# Ranking nanobody variants against an MmcQ-like protein

The target is an MmcQ-like protein from Flavobacteriia.

Target sequence: MNRDQVIHFCENLPHAEATFPFDEHTLVFKIAGKMFALLPLEKDPQMGLKFPPDLLEALRDEHPAIFHGAYMNPTHWGGVYLDGTAASGELQTWIKTSYNLVVAKLPRAQRTQYPLLP

Starting nanobody, numbered sequentially along the chain: EVQLVESGGGLVQPGRSLTLSCAASGFISDFDRLTWYRQAPGKQRELVAFILYEIRGYADSVKGRFTISRDNAKNSIYLQMNSLRPEDTALYYCAAAKLPRVVSESSKRYWGQGTQVTVSS

In silico complex, binder last:
Amino acid sequence: MNRDQVIHFCENLPHAEATFPFDEHTLVFKIAGKMFALLPLEKDPQMGLKFPPDLLEALRDEHPAIFHGAYMNPTHWGGVYLDGTAASGELQTWIKTSYNLVVAKLPRAQRTQYPLLP
Amino acid sequence: EVQLVESGGGLVQPGRSLTLSCAASGFISDFDRLTWYRQAPGKQRELVAFILYEIRGYADSVKGRFTISRDNAKNSIYLQMNSLRPEDTALYYCAAAKLPRVVSESSKRYWGQGTQVTVSS
């Protein structure tokens, strides 16, 4: 998946909102007001996603598409190249993981409005 | 060498509507991002509305009141502004950008000169 396809995929996730909360150059997808994906539009095609810390550590060691990007908290946020190094299924799985991590931390009263992705 | 020219600004009373237009000298279908910005005196530039590929978005302050659209055949971008408030007073301008598609490619961005919108009793 390239940048355009990733943006389309993220936009079609339930309740996802495309925003520019920091500056005009960084697209941020939010769910319930919380970030789950960041796309710097004026850099080489790449994105930031939230991961479980153990998974992120393992992916940085083993997966060529995962890099130590300068996104937010590096314990929870990893950089992902959008250059074909990752398979589309892997990218979709990682995006859904990030989305679900955000939803899982919402207050219980809100969580019924935001079902976890399969 | 694309030129963008805004029009449709003016002085209006609160609660009224305006439609801003942004005419391009080239094909707007060639751009990945189309944006309306505004800047009030003494304030930083604010992103008001965007079309990114086919996805539309708005600043929280205008959501539900403003609508961005495009007409590729007329090479024009529009901002429909409803229920105008004094806080909407600003210089409004459009921008068009191509985003990098390959590793060494830079974005190319073009700006309009702006049209003034003043909302006052």

Every structure and outcome here reflects how a prediction model sees the interface, and none is a laboratory measurement.

## 1. R109Y

R109Y, in CDR3, scores above the starting design and becomes the current lead. Arg109 forms salt bridges with the target's Glu24 and Glu42 and a hydrogen bond with His25. Tyrosine concentrates on Glu42, lying against it and hydrogen bonding to it.

Meanwhile, the binder's Arg33 trades its own Glu42 salt bridge for packing against target Phe20 and Leu41, and binder Leu52 reaches target Ile7. Close packing may be worth more here than exposed charge pairs, which compete with water.

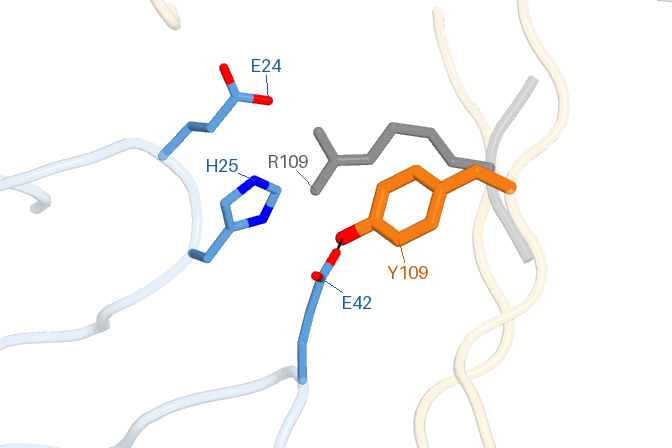
R109Y, with the old side chain in gray, the new one in orange, and target Glu24, His25 and Glu42 in blue. Here and below, any dashes link polar atoms that lie close in one sampled model; the description keeps to bonds found in a majority of the models.

## 2. L52I and E105R

Combining L52I in CDR2 with E105R in CDR3 ranks far lower than the current lead. Leu52 sits against the target's nonpolar Ile7, Leu27 and Leu41, while Glu105 has no consistent partner. With both changed, the nanobody cannot be placed reliably. Isoleucine branches closer to the backbone and may fit that patch poorly, but the charge reversal could also be responsible.

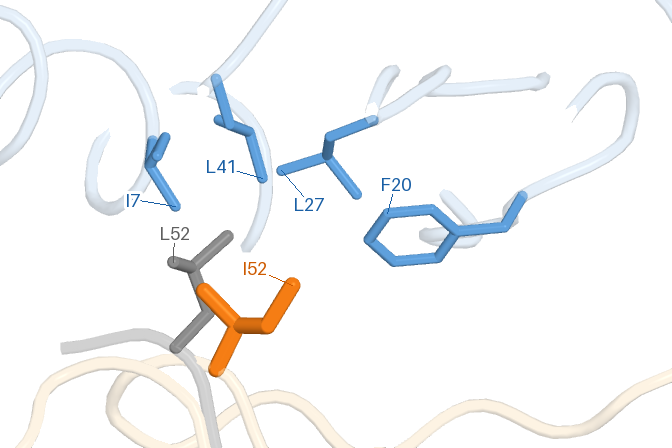
L52I beside target Ile7, Phe20, Leu27 and Leu41.

## 3. P100L

The predicted effect of P100L, in CDR3, is negative. Leucine keeps proline's backbone hydrogen bond to target Arg3, but leans on Lys43 instead of Glu42. Binder Tyr109 gains contact with target His25, while binder Arg33 and Tyr53 lose Leu41 and Arg3, respectively. Proline restricts the backbone, so it may hold a loop shape that helps these other residues settle.

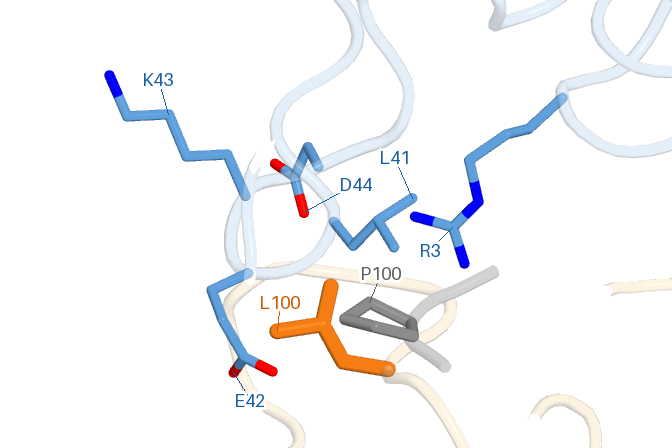
P100L with target Arg3, Leu41, Glu42, Lys43 and Asp44.

## 4. R33Y and Y109F

R33Y in CDR1, together with Y109F in CDR3, scores far below the current lead. Besides its packing, Arg33 hydrogen bonds to the backbone of target Glu24, and Tyr109 bonds to target Glu42. The variant gives no dependable complex. It removes both a flexible, charged hydrogen bond donor and the hydroxyl at 109, and their separate costs are unknown.

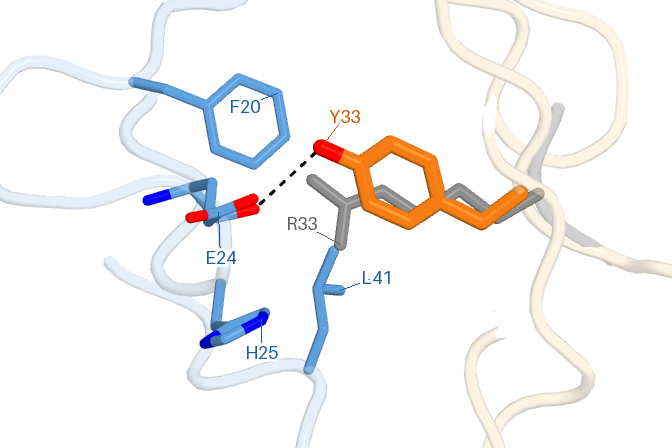
R33Y near target Phe20, Glu24, His25 and Leu41.

## 5. V103L

V103L, in CDR3, leaves predicted affinity essentially unchanged, so valine stays. Both side chains rest against target Asp44. The extra carbon finds no new partner, and a charged loop residue probably offers little reward for more hydrocarbon.

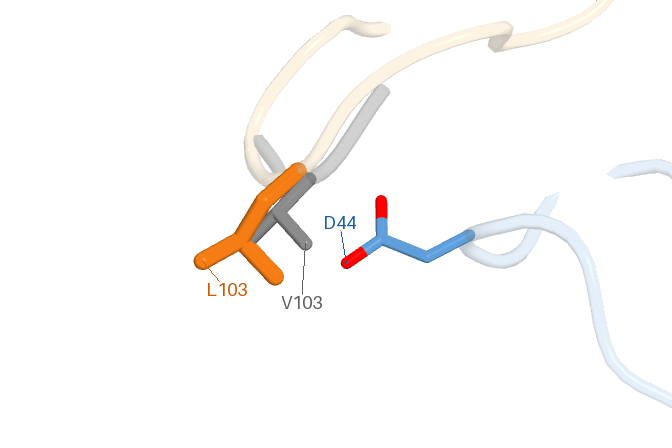
V103L next to target Asp44.

## 6. S107R

The CDR3 substitution S107R is expected to reduce affinity sharply. Ser107 touches target Glu42, and arginine keeps that contact while adding a salt bridge. Binder Val103 also gains a backbone hydrogen bond to target Asp44.

However, the binder loses the packing of Tyr109 against Glu42 and of Arg33 against target Leu41. Arginine may be competing for a glutamate that tyrosine already uses well.

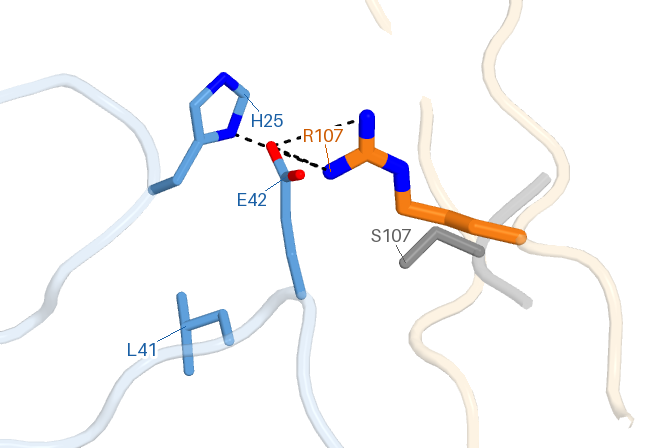
S107R with target His25, Leu41 and Glu42.

## 7. Y53G and P100G

With Y53G in CDR2 and P100G in CDR3, predicted affinity is much lower. Tyr53 normally covers the target's helical Arg3, Asp4 and Ile7, and Pro100 meets target Arg3 and Glu42. The double variant has no convincing placement. Glycine removes packing surface and loosens the backbone, either of which could matter in either loop.

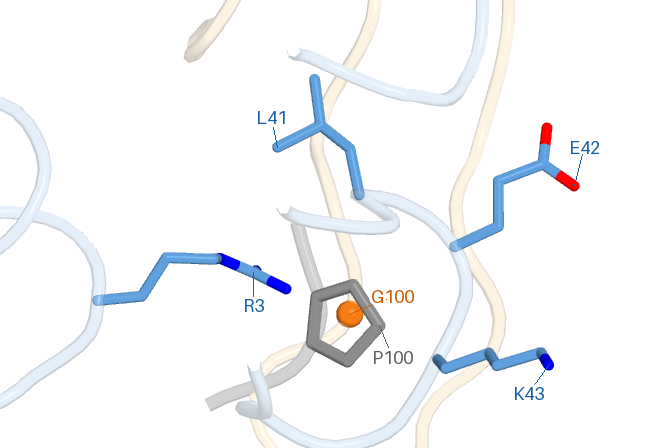
P100G near target Arg3, Leu41, Glu42 and Lys43.

## 8. Y53S

Y53S alone ranks far lower than the current lead. Where tyrosine lies across target Arg3, Asp4 and Ile7, serine leaves the whole binding arrangement uncertain. This isolates position 53 as important. Serine still offers a hydroxyl, so the ring's breadth and reach are probably what the helix requires.

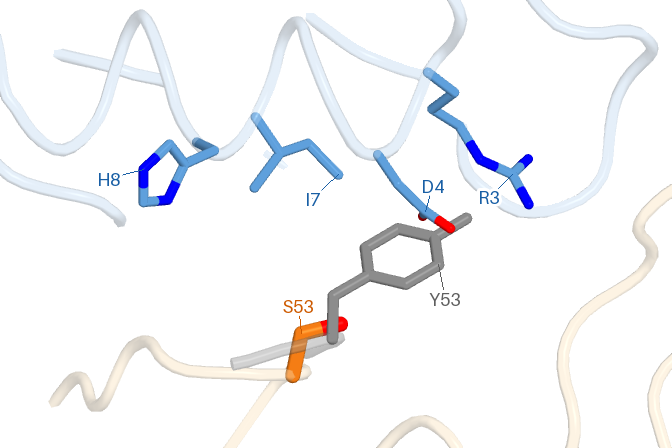
Y53S beside target Arg3, Asp4, Ile7 and His8.

## 9. I55N

I55N, in CDR2, has a strongly negative predicted effect. Ile55 contacts Ile7 and Glu11 on the target helix, and with asparagine no trustworthy complex emerges. The two side chains are similar in size, which points to polarity: an amide is costly to strip of water against a nonpolar neighbor such as Ile7.

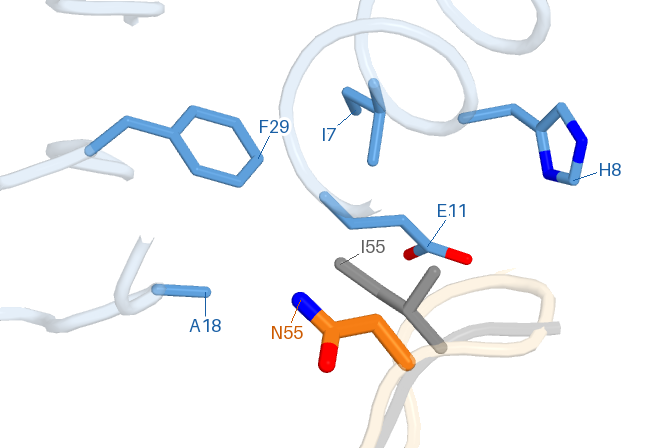
I55N among target Ile7, His8, Glu11, Ala18 and Phe29.

## 10. R33S

On its own, the CDR1 substitution R33S scores far below the current lead. Arginine lies along target Phe20 and Leu41 and bonds to the Glu24 backbone. With serine, the nanobody docks differently, and residue 33 instead meets target Phe22 and hydrogen bonds to the Pro21 backbone. Serine is presumably too short to support the original arrangement.

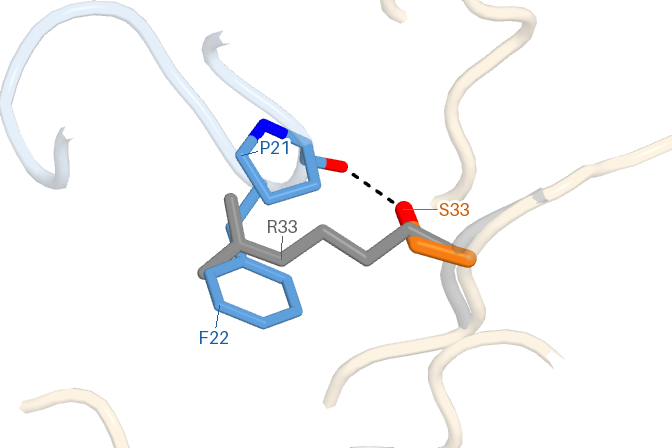
R33S near target Pro21 and Phe22, with the old binder laid onto the new pose.

## 11. Y109N

Predicted affinity is lower with Y109N. Asparagine only grazes target Glu42, where tyrosine both packs and hydrogen bonds. Binder Arg33 returns to its Glu42 salt bridge and leaves target Phe20 and Leu41, while binder Tyr53 loses target Arg3. This undoes much of the rearrangement in variant 1, suggesting that a small polar group cannot stand in for tyrosine.

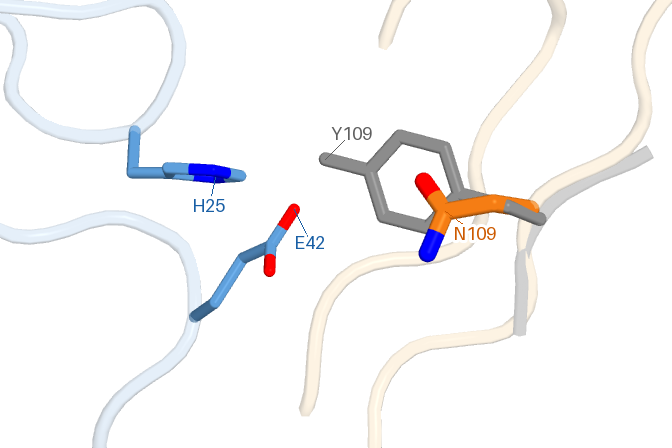
Y109N with target His25 and Glu42.

## 12. I55L

I55L ranks higher and joins R109Y in the current lead. Leucine keeps target Ile7 and Glu11 and also reaches the strand residues Ala18, Leu27 and Phe29. Branching farther from the backbone apparently lets it fill more of this nonpolar patch.

Binder Phe50 and Glu54 give up contacts with target Ala18 and His8, respectively. Binder Asp60 also no longer sits near target Glu17, which may ease a repulsion.

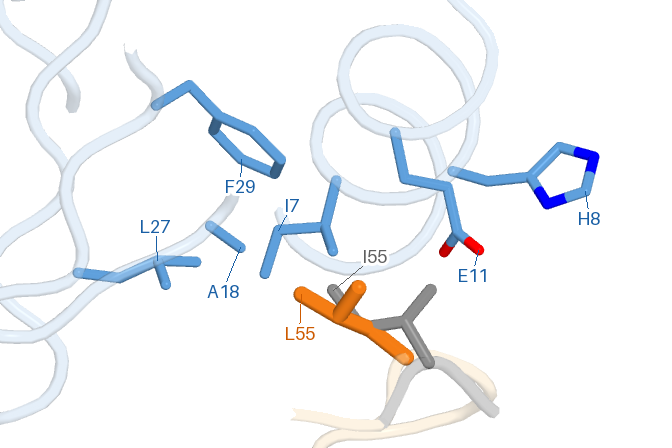
I55L among target Ile7, His8, Glu11, Ala18, Leu27 and Phe29.

## 13. Y53D

Y53D is expected to reduce affinity greatly. Without the ring against target Arg3, Asp4 and Ile7, the prediction settles on no reliable arrangement. Aspartate could in principle pair with Arg3, but it might also repel Asp4. Since neutral serine fares badly too, loss of the ring is the simpler explanation.

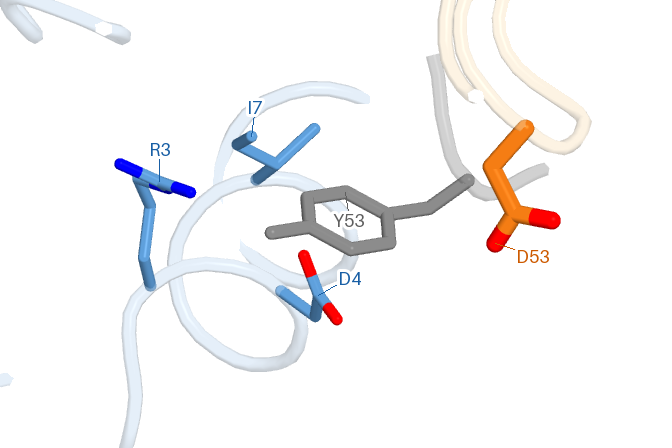
Y53D beside target Arg3, Asp4 and Ile7.

## 14. R101W and V102H

The CDR3 pair R101W and V102H scores below the current lead. Tryptophan, like arginine, only brushes target Pro45. Valine skims target Asp44 and Pro45, and histidine just Asp44, so the bulkier rings add no real packing. Binder Tyr109 gains a hydrogen bond to target His25, while binder Ser104 loses its backbone bond to Asp44. These small shifts do not clearly explain the drop.

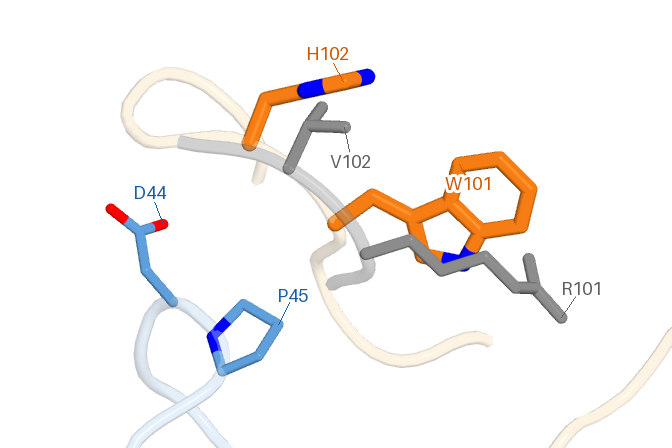
R101W and V102H near target Asp44 and Pro45.

## 15. P100Q

For P100Q, the predicted effect is negative. In the current lead, proline rests against target Lys43 and makes its backbone bond to Arg3. Glutamine keeps that bond but exchanges the packing for a hydrogen bond to target Asp44, as binder Ser104 loses its own. With both leucine and glutamine ranking lower, proline's shape and rigidity look like the useful properties.

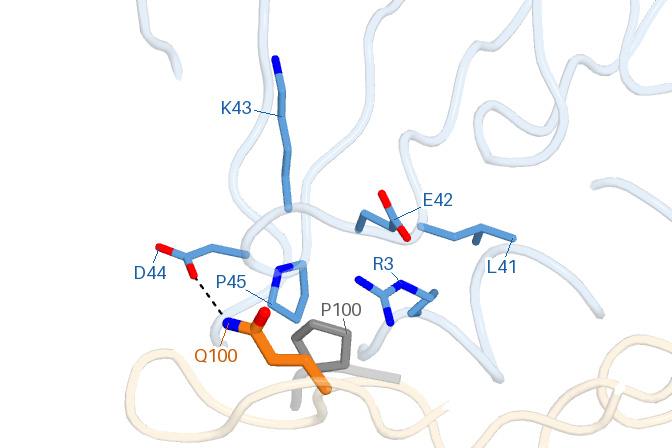
P100Q with target Arg3 and the stretch from Leu41 to Pro45.

## 16. S104I and Y109N

Together, S104I and Y109N in CDR3 rank lower than the current lead. Ser104 has a backbone hydrogen bond to target Asp44, whereas isoleucine makes no lasting contact. Asn109 again scarcely reaches target Glu42. Y109N is already unfavorable alone in variant 11, so this says little about Ile104.

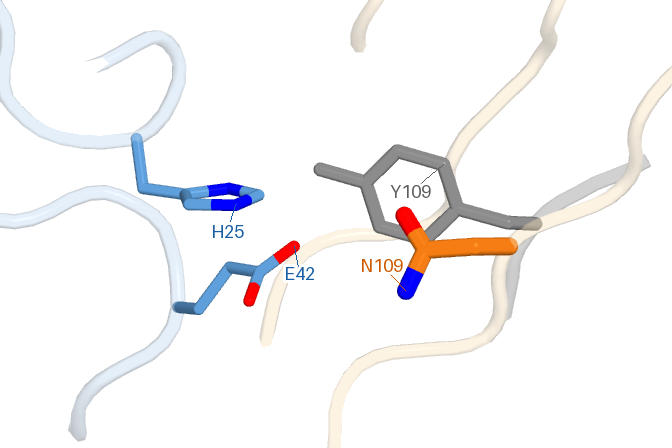
Y109N beside target His25 and Glu42.

## 17. L52P

Predicted affinity is far lower for L52P, in CDR2. Leucine engages target Ile7, Leu27 and Leu41, but the proline variant cannot be positioned with any certainty. Proline has less reach and lacks a backbone NH, so it may both vacate the patch and distort CDR2.

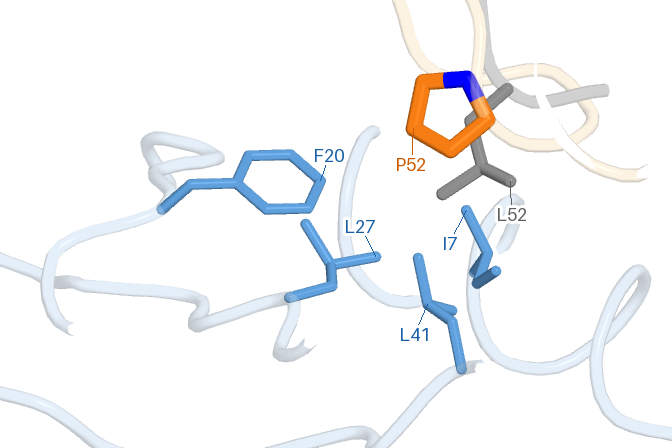
L52P near target Ile7, Phe20, Leu27 and Leu41.

## 18. V102T and V103K

V102T with V103K is expected to enhance affinity, and both CDR3 substitutions enter the current lead. Threonine, like valine, stays at the fringe of target Asp44 and Pro45. Lys103 keeps valine's packing against Asp44 and extends to target Tyr81, with no salt bridge modelled.

Binder Tyr109 gains packing and a hydrogen bond with target His25, while binder Leu47 and Ser104 lose Phe20 and Asp44, respectively. Lysine's reach is a plausible contributor, but neither substitution is tested alone.

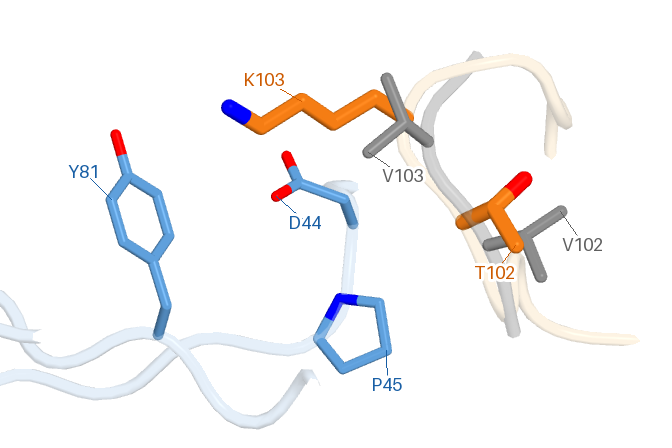
V102T and V103K with target Asp44, Pro45 and Tyr81.

## 19. R33L and L55I

R33L in CDR1, plus the reversion L55I in CDR2, scores far below the current lead. Leu33 makes only glancing contact with target Glu24 and Leu41, losing arginine's hydrogen bond and Phe20 packing. Ile55 touches the target helix at Ile7, His8 and Glu11 but leaves Ala18 and Leu27.

Binder Leu47, Phe50 and Leu52 recover some packing, yet binder Tyr37 and Tyr109 lose hydrogen bonds to target Glu24 and Glu42, respectively. Earlier variants suggest that both substitutions could contribute.

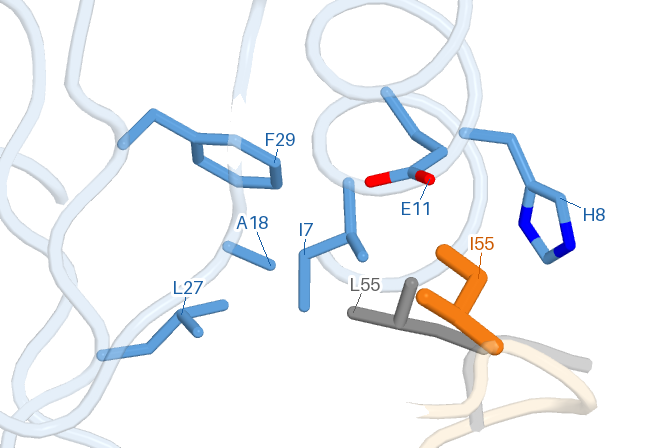
L55I among target Ile7, His8, Glu11, Ala18, Leu27 and Phe29.

## What this target wants from a binder

The best design is variant 18, carrying I55L, V102T, V103K and R109Y. It ranks far higher than the start, and its interface is predicted with confidence.

Final sequence: EVQLVESGGGLVQPGRSLTLSCAASGFISDFDRLTWYRQAPGKQRELVAFILYELRGYADSVKGRFTISRDNAKNSIYLQMNSLRPEDTALYYCAAAKLPRTKSESSKYYWGQGTQVTVSS

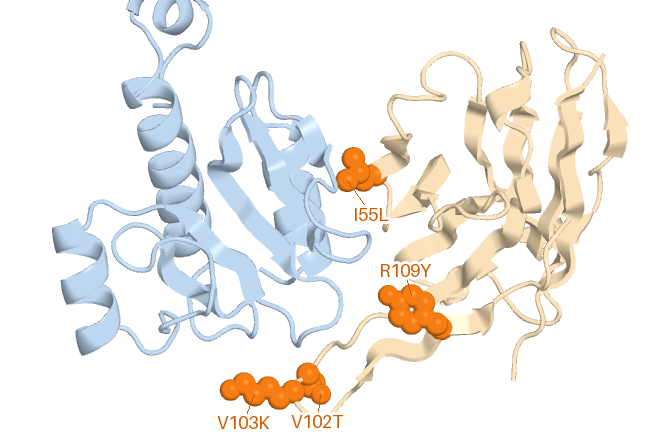
The final complex, with the target in pale blue, the binder in pale orange, and side chains that differ from the start as orange spheres.

The predictions favor a nonpolar and aromatic CDR2 face: Leu52 against target Ile7 and Leu41, Tyr53 across the helix, and Leu55 spanning helix and strands. In CDR1 they favor Arg33, long enough to pack against target Phe20 and Leu41 while bonding to the Glu24 backbone. The binder's framework residues Tyr37 and Arg45 also hold Glu24, and its Leu47, Phe50 and Leu99 add packing, though none of these is varied.

In CDR3, the preference is for rigid Pro100 beside target Arg3, and for Tyr109, which offers both a ring and hydrogen bonding to target His25 and Glu42. Thr102 and Lys103 are favored as a pair, with the long lysine reaching target Tyr81.

The predictions disfavor small or polar replacements at 53 and 55, proline at 52, shortening residue 33 or 109, and replacing Pro100. They also disfavor arginine at 107, where a new salt bridge comes at the expense of existing packing.